Reading the interface of a minibinder and a cupin domain

The surface this binder covers on its target, a cupin domain-containing protein, is built from strands and loops that mix charged side chains, histidines, prolines and greasy groups. The binder is a helical miniprotein of 63 residues. All structures and binding effects here are computed, not measured.

Target sequence: MFLKILEKLGKKRIVLDRGPSHPRYDLAKPWMNRYYLLFRNRPKWFPFNILIHEMLDDDHGDGVHNHMCPYITIILRGGYWETTKDGKFWRKPGYIGFRSANAYHRVDLEKGTNPLTIFIPGPFGLRKEPRAKYSFKFNNE

Starting binder: MSWFSRLPLDFRKKADALVNAYFDGKITEDQARRAVNALAKAYGIKGFDFDEYKLEQEDQQII

This is the structural model for those sequences.
């Protein structure tokens, strides 16, 4: 029931499968539930946040992406397929991943599963590569 | 979920560029807020919430 307590406290956000600049943002669907253990809106000067992600669907589109910050991910429940430059790997409960902001990946779920992770994003401003080689599906773009 | 989808696409593209400039450290959050709010006013958008828009953009870049 811990996640329901966080939701009741207003510390839940539904993350969509595409961003506001997408031409078909009107078709955006829930991609994951995000729960804030520390900050809902992190101060720029604070070096990290602590989030819980309940994953609802694969990464949107058919490409890979990087992140605006380096991060740690810890799988608590379920698992997922992670595609990196080195291959496709099954990540299981207890997995701890450390990634630079520039590291590209894609996550795909097993059908009928909703993995639960801890996600610890670090300082902003460390990304030096383009956001994605294929970031979101765009109609006619 | 659909709050911002009703906004003009060209506004959303311009607003996202300003928010990304903040994420990239090129401008401050306050500079981005003032610029996007001014843009929303120029587009006649009532009730625009910069902090929620920034979080929506951040969603795509934290994960």
């Amino acid at each position: 029931m811990f996640l329901k307590i966080l939701e009741k406290l207003g510390k839940k956000r539904i993350v969509l499968d595409r961003g506001p600049s997408h031409p078909r943002y009107d078709l955006a669907k829930p991609w994951m539930n995000r729960y804030y253990l520390l900050f809902r809106n992190r101060p720029k000067w604070f070096p990290f946040n602590i989030l819980i992600h309940e994953m609802l669907d694969d990464d949107h589109g058919d490409g890979v992406h990087n992140h605006m910050c380096p991060y740690i991910t810890i799988i608590l429940r379920g698992g997922y397929w992670e595609t990196t430059k080195d291959g496709k790997f099954w990540r299981k409960p207890g997995y701890i991943g450390f990634r630079s902001a520039n590291a590209y990946h894609r996550v795909d779920l097993e059908k009928g599963t909703n993995p639960l992770t801890i996600f610890i994003p670090g300082p902003f401003g460390l990304r030096k590569e383009p956001r994605a080689k294929y970031s979101f599906k765009f109609n006619n773009e | 979920m659909s709050w911002f989808s009703r906004l003009p696409l060209d506004f959303r593209k311009k607003a996202d560029a300003l928010v990304n400039a903040y994420f990239d450290g090129k401008i401050t959050e306050d500079q981005a807020r003032r610029a996007v709010n001014a843009l929303a006013k120029a587009y006649g958008i009532k009730g625009f919430d910069f902090d929620e828009y920034k979080l929506e953009q951040e969603d795509q870049q934290i994960i």

Each mutant is made from, and compared with, the baseline: the best design so far.

Problem: How does binding shift, if at all, with the binder mutations Ile62 to Leu and Ile63 to Arg?

Solution: Predicted binding shifts sharply upward, and this mutant becomes the baseline. Arg63 keeps isoleucine's contacts with target Trp31 and Met32, adding a salt bridge to target Asp59 and hydrogen bonds to the target backbone at Trp31 and Asp57. Leu62 newly reaches target Leu51 and Phe119. Either mutation, or both, could supply the gain.

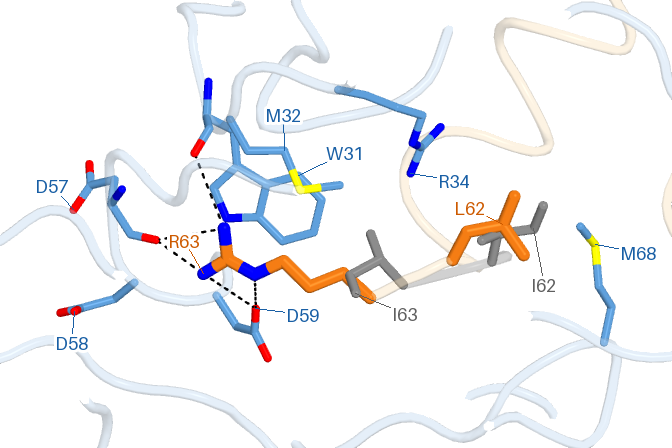
Ile62 to Leu and Ile63 to Arg, old side chains gray and new orange, with target residues including Trp31, Arg34 and Asp59 in blue. These views use one predicted model apiece and draw its polar contacts as dashes; the text goes by what most predictions agree on, which may be fewer bonds.

Problem: Would you expect Glu56 to Met with Arg63 to His to loosen the binder's hold?

Solution: Yes, the modelled hold loosens greatly, so the baseline stays. Uncharged Met56 loses the salt bridge to target Arg13 and the hydrogen bond to target Tyr25, while His63 loses the bridge to target Asp59.

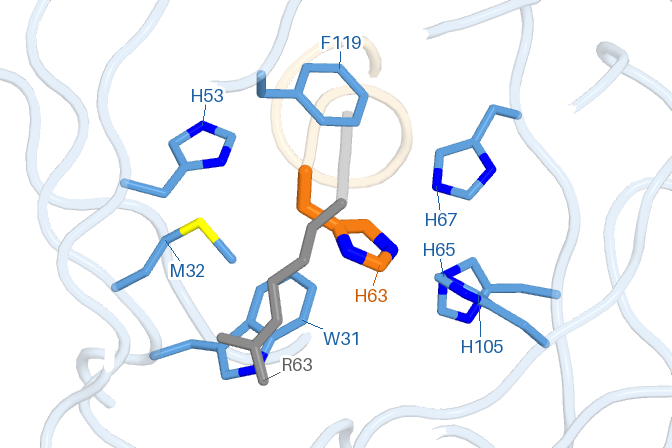
Arg63 to His near target Trp31, Met32, His65, His67 and His105.

Problem: Is Ser5 to Ala bad news for binding?

Solution: No, the prediction is about neutral, and Ser5 stays. Alanine still rests against target Tyr25 and also meets target Asp26, suggesting that this first-helix position needs no hydroxyl.

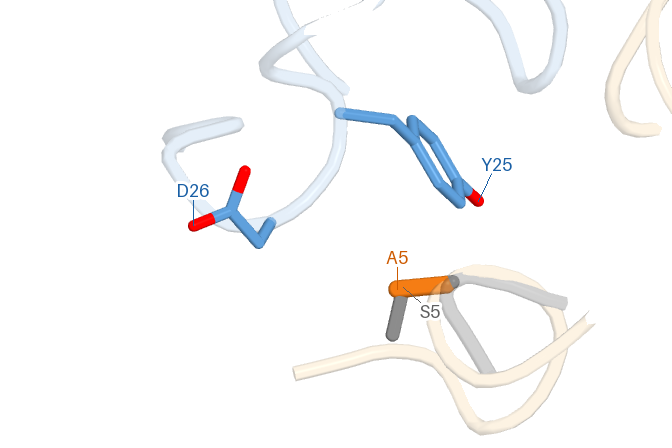
Ser5 to Ala beside target Tyr25 and Asp26.

Problem: How would you characterise the impact of Arg63 to His alone on the bound state?

Solution: The computed bound state is destabilised, so Arg63 stays. Histidine touches target Trp31 and Met32 and hydrogen-bonds to target His105, but forms no salt bridge. It is probably too short and too weakly charged to replace arginine.

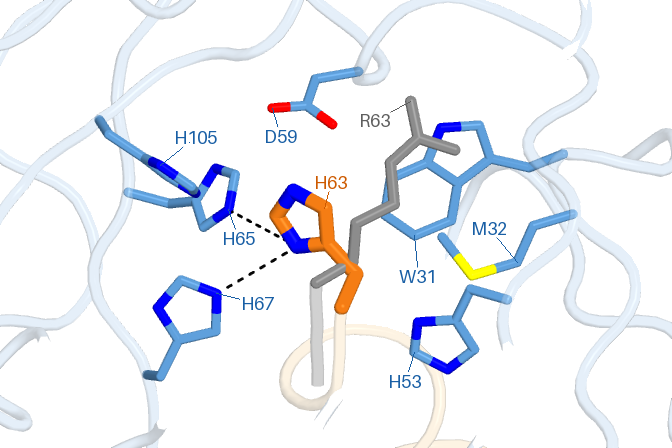
Arg63 to His with target Trp31, Met32, Asp59 and His105.

Problem: Which way, if any, does binding move with Tyr53 to Phe?

Solution: It moves upward in the prediction, and Phe53 joins the baseline. Both rings lie against target Pro20 from the fourth helix, but binder Phe4 and Gln57 now meet that proline too. Removing the hydroxyl may let these residues settle more closely around it.

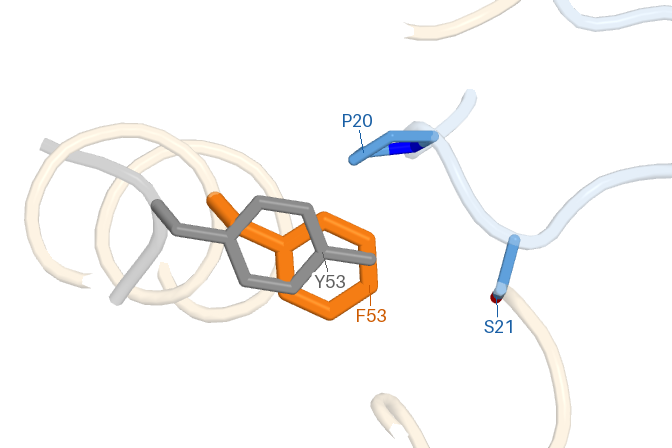
Tyr53 to Phe beside target Pro20 and Ser21.

Problem: Would Phe53 to Leu loosen the hold?

Solution: Yes, it is predicted to loosen markedly, and Phe53 remains. Leucine still touches target Pro20, but binder Gln57 loses its hydrogen bonds to target Ser21. A flat aromatic face probably suits the proline ring better than a branched chain does.

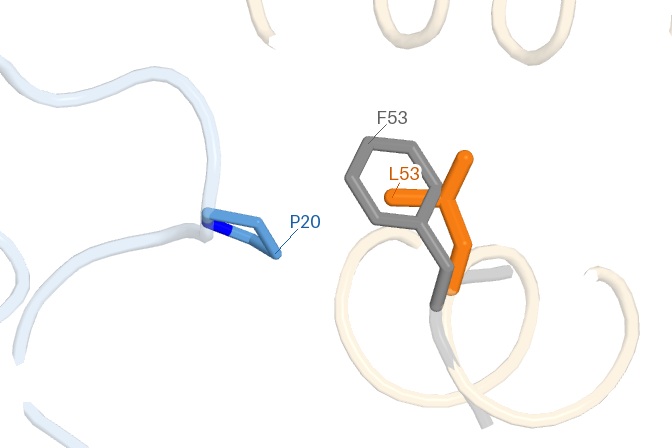
Phe53 to Leu beside target Pro20.

Problem: Does Asp24 to Glu with Phe53 to Asn spell trouble for binding?

Solution: Yes, predicted binding suffers badly, and neither is kept. Glu24 meets target Gly125 instead of pairing with target Arg127, and small, polar Asn53 leaves target Pro20. The whole binder shifts, making blame hard to assign.

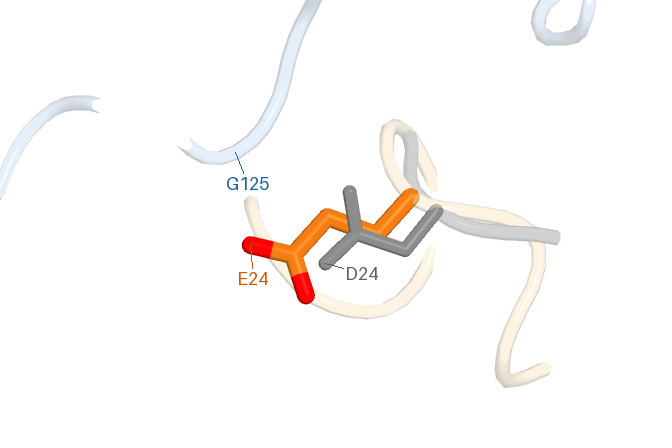
Asp24 to Glu near target Gly125, with the old binder laid onto the new pose.

Problem: What do Asp16 to Ser and Arg63 to His together do to the bound state?

Solution: It is strongly destabilised in the model, so the baseline stands. Ser16 loses aspartate's salt bridge to target Arg131, and His63 retains only the contacts with target Trp31 and Met32. Lost charge pairing at both sites may contribute.

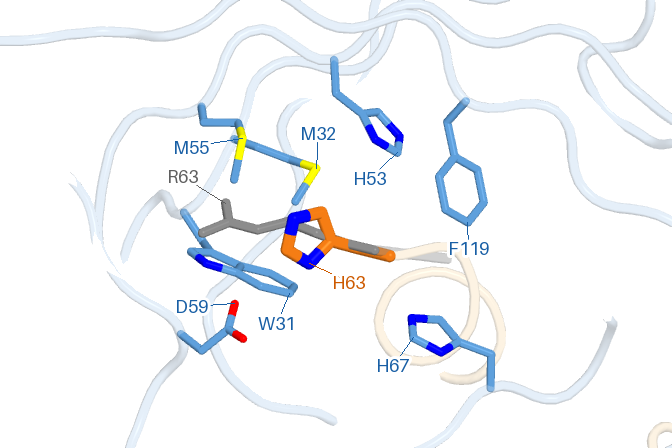
Arg63 to His among target Trp31, Met32, Met55 and Asp59.

Problem: Can you tell how binding shifts with Ser2 to Trp and Arg63 to Ile?

Solution: Computed binding shifts far downward, and both are dropped. Binder position 2 only grazes target Tyr25 either way. Ile63 keeps greasy contacts but cannot pair with target Asp59, making it the likelier cause.

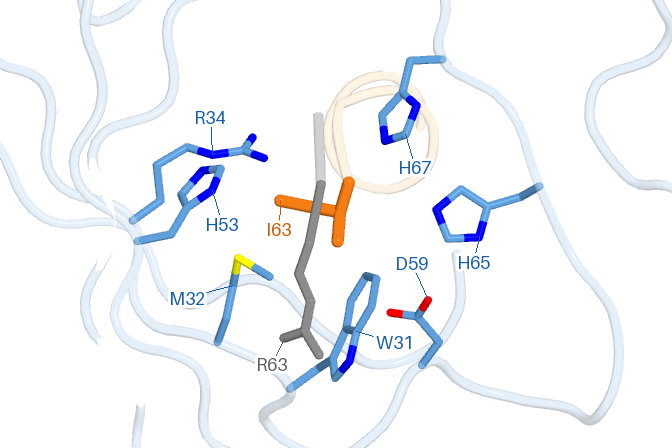
Arg63 to Ile near target Trp31, Met32, Asp59 and His67.

Problem: Do you expect Gln61 to Phe to weaken the binder's grip?

Solution: No, the predicted grip is essentially unchanged, and Gln61 stays. Phenylalanine gives up a hydrogen bond to target Arg127 but preserves contact with target Met68 and Arg131, which may be enough here.

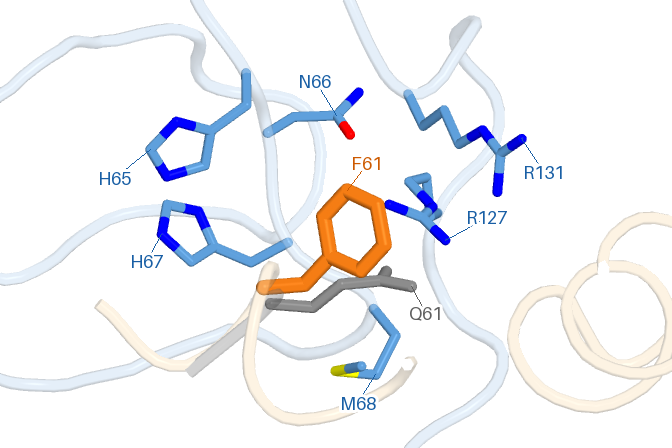
Gln61 to Phe with target Met68, Arg127 and Arg131.

Problem: Is Ser2 to Trp with Arg12 to Met bad news?

Solution: Yes, modelled binding suffers heavily, and neither carries forward. Trp2 merely brushes the target. Met12, in the second helix, lies against target Pro20 and Ser21, but its side chain cannot donate arginine's hydrogen bonds to the target backbone at Pro20 and His22, a plausible source of the loss.

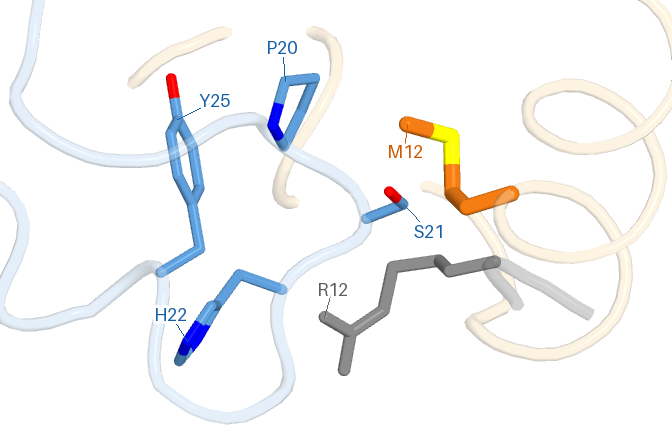
Arg12 to Met beside target Pro20, Ser21 and His22.

Problem: How does binder Gly25 to Tyr affect the bound state?

Solution: The predicted bound state is stabilised, and the mutation enters the baseline. Glycine in this binder loop scarcely reaches target Gly125, whereas tyrosine leans on target Phe124 and Gly125, probably covering more nonpolar surface.

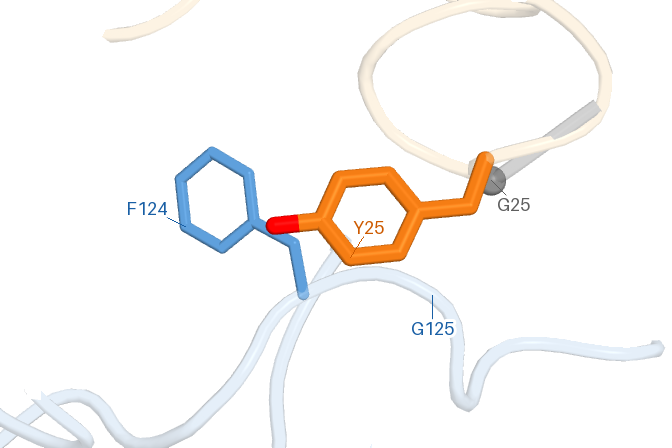
Gly25 to Tyr beside target Phe124 and Gly125.

Problem: How does binding shift, if at all, with Met1 to Ser and Lys13 to Gln?

Solution: It is predicted to shift upward, and both join the baseline. Ser1 keeps the same backbone hydrogen bond to target Tyr25, and Gln13, like lysine, only skims the target near Ser21. These contacts do not explain the gain.

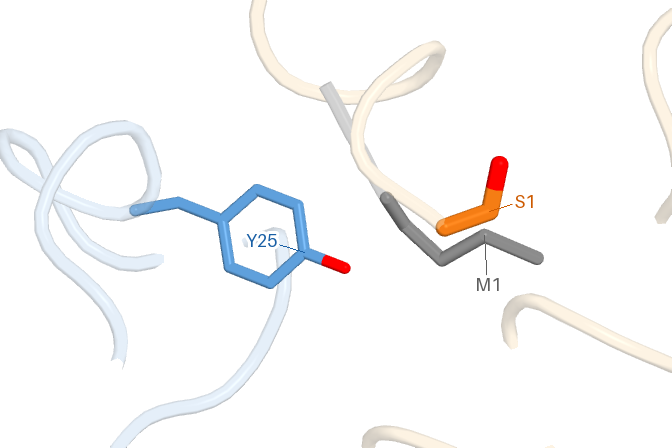
Met1 to Ser beside target Tyr25.

Problem: Would you expect binder Asp59 to Thr to loosen the hold?

Solution: Yes, the computed hold loosens, so aspartate stays. Threonine keeps a backbone hydrogen bond to target Arg34 but loses the salt bridges to target Arg13 and Arg34. This positive patch appears to prefer an acidic partner.

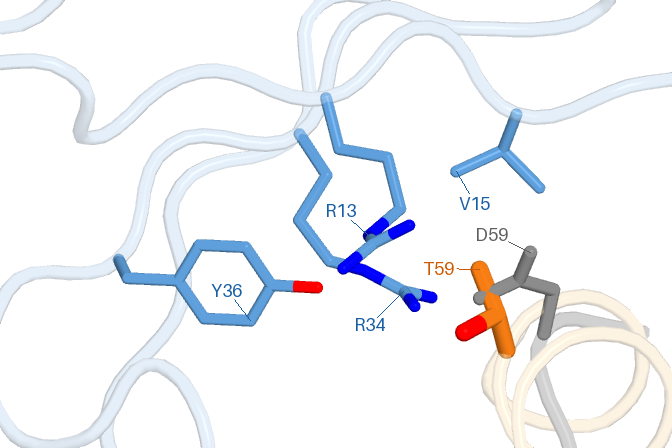
Binder Asp59 to Thr near target Arg13, Val15 and Arg34.

Problem: Does binding suffer with Gln13 to Asn and Arg63 to Ile?

Solution: Yes, predicted binding falls steeply, and the baseline holds. Binder position 13 remains peripheral, while Ile63 touches target Trp31 and Met32 without any of arginine's polar bonds. That loss is the likely cause, though the pair does not isolate it.

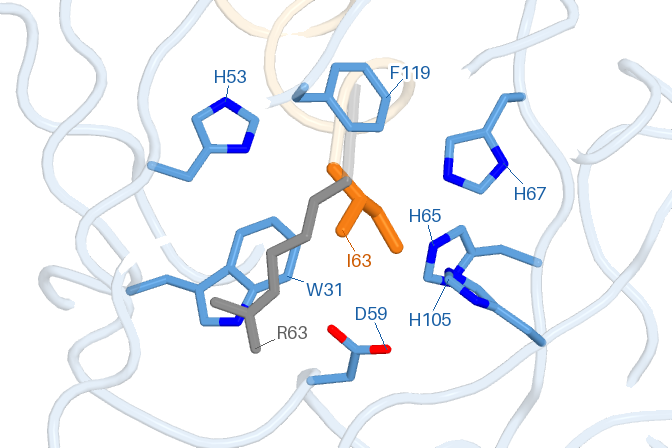
Arg63 to Ile among target Trp31, Asp59, His67 and His105.

Problem: How would you describe the effect of Phe4 to Ile and Tyr22 to Arg on the bound state?

Solution: The modelled bound state is destabilised, and neither is kept. Ile4 still meets target Pro20 and Tyr25, though without an aromatic ring. Arg22 puts positive charge near target Lys44, which tyrosine hardly touches. Poorer fit, repulsion or both could be responsible.

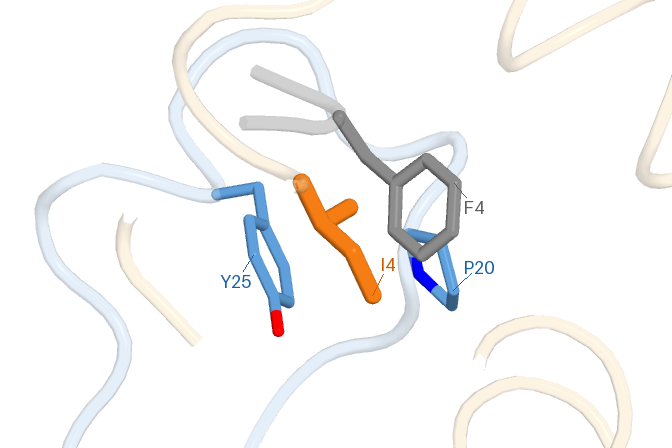
Phe4 to Ile beside target Pro20 and Tyr25.

The best design overall, predicted to bind far better than the start, carries Met1 to Ser, Lys13 to Gln, Gly25 to Tyr, Tyr53 to Phe, Ile62 to Leu and Ile63 to Arg.

Final binder: SSWFSRLPLDFRQKADALVNAYFDYKITEDQARRAVNALAKAYGIKGFDFDEFKLEQEDQQLR

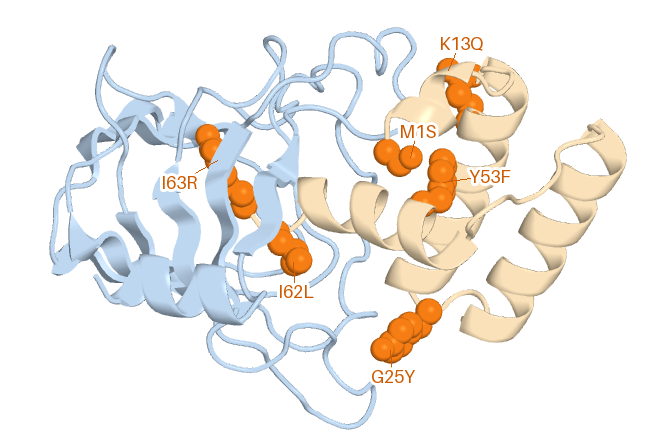
The final complex, target pale blue and binder pale orange, with side chains that differ from the start as orange spheres.

Against this target, the predictions favor a long, positive side chain at binder position 63, reaching target Asp59, and an acid at binder position 59, facing target Arg13 and Arg34. They also favor aromatic rings against the target's loops: binder Phe53 on target Pro20, and binder Tyr25 on target Phe124 and Gly125. Support for binder Ser1, Phe4, Arg12, Gln13, Asp16, Asp24, Glu56 and Leu62 is less certain because it comes from paired mutations, while binder positions 5 and 61 tolerate the replacements tried.

In the binder, the predictions argue against histidine or isoleucine at 63, removing the ring at 53, neutralising 59 and, more tentatively, placing positive charge beside target Lys44. Touching the same target residue is often not enough: the shape and charge of the side chain appear to matter too.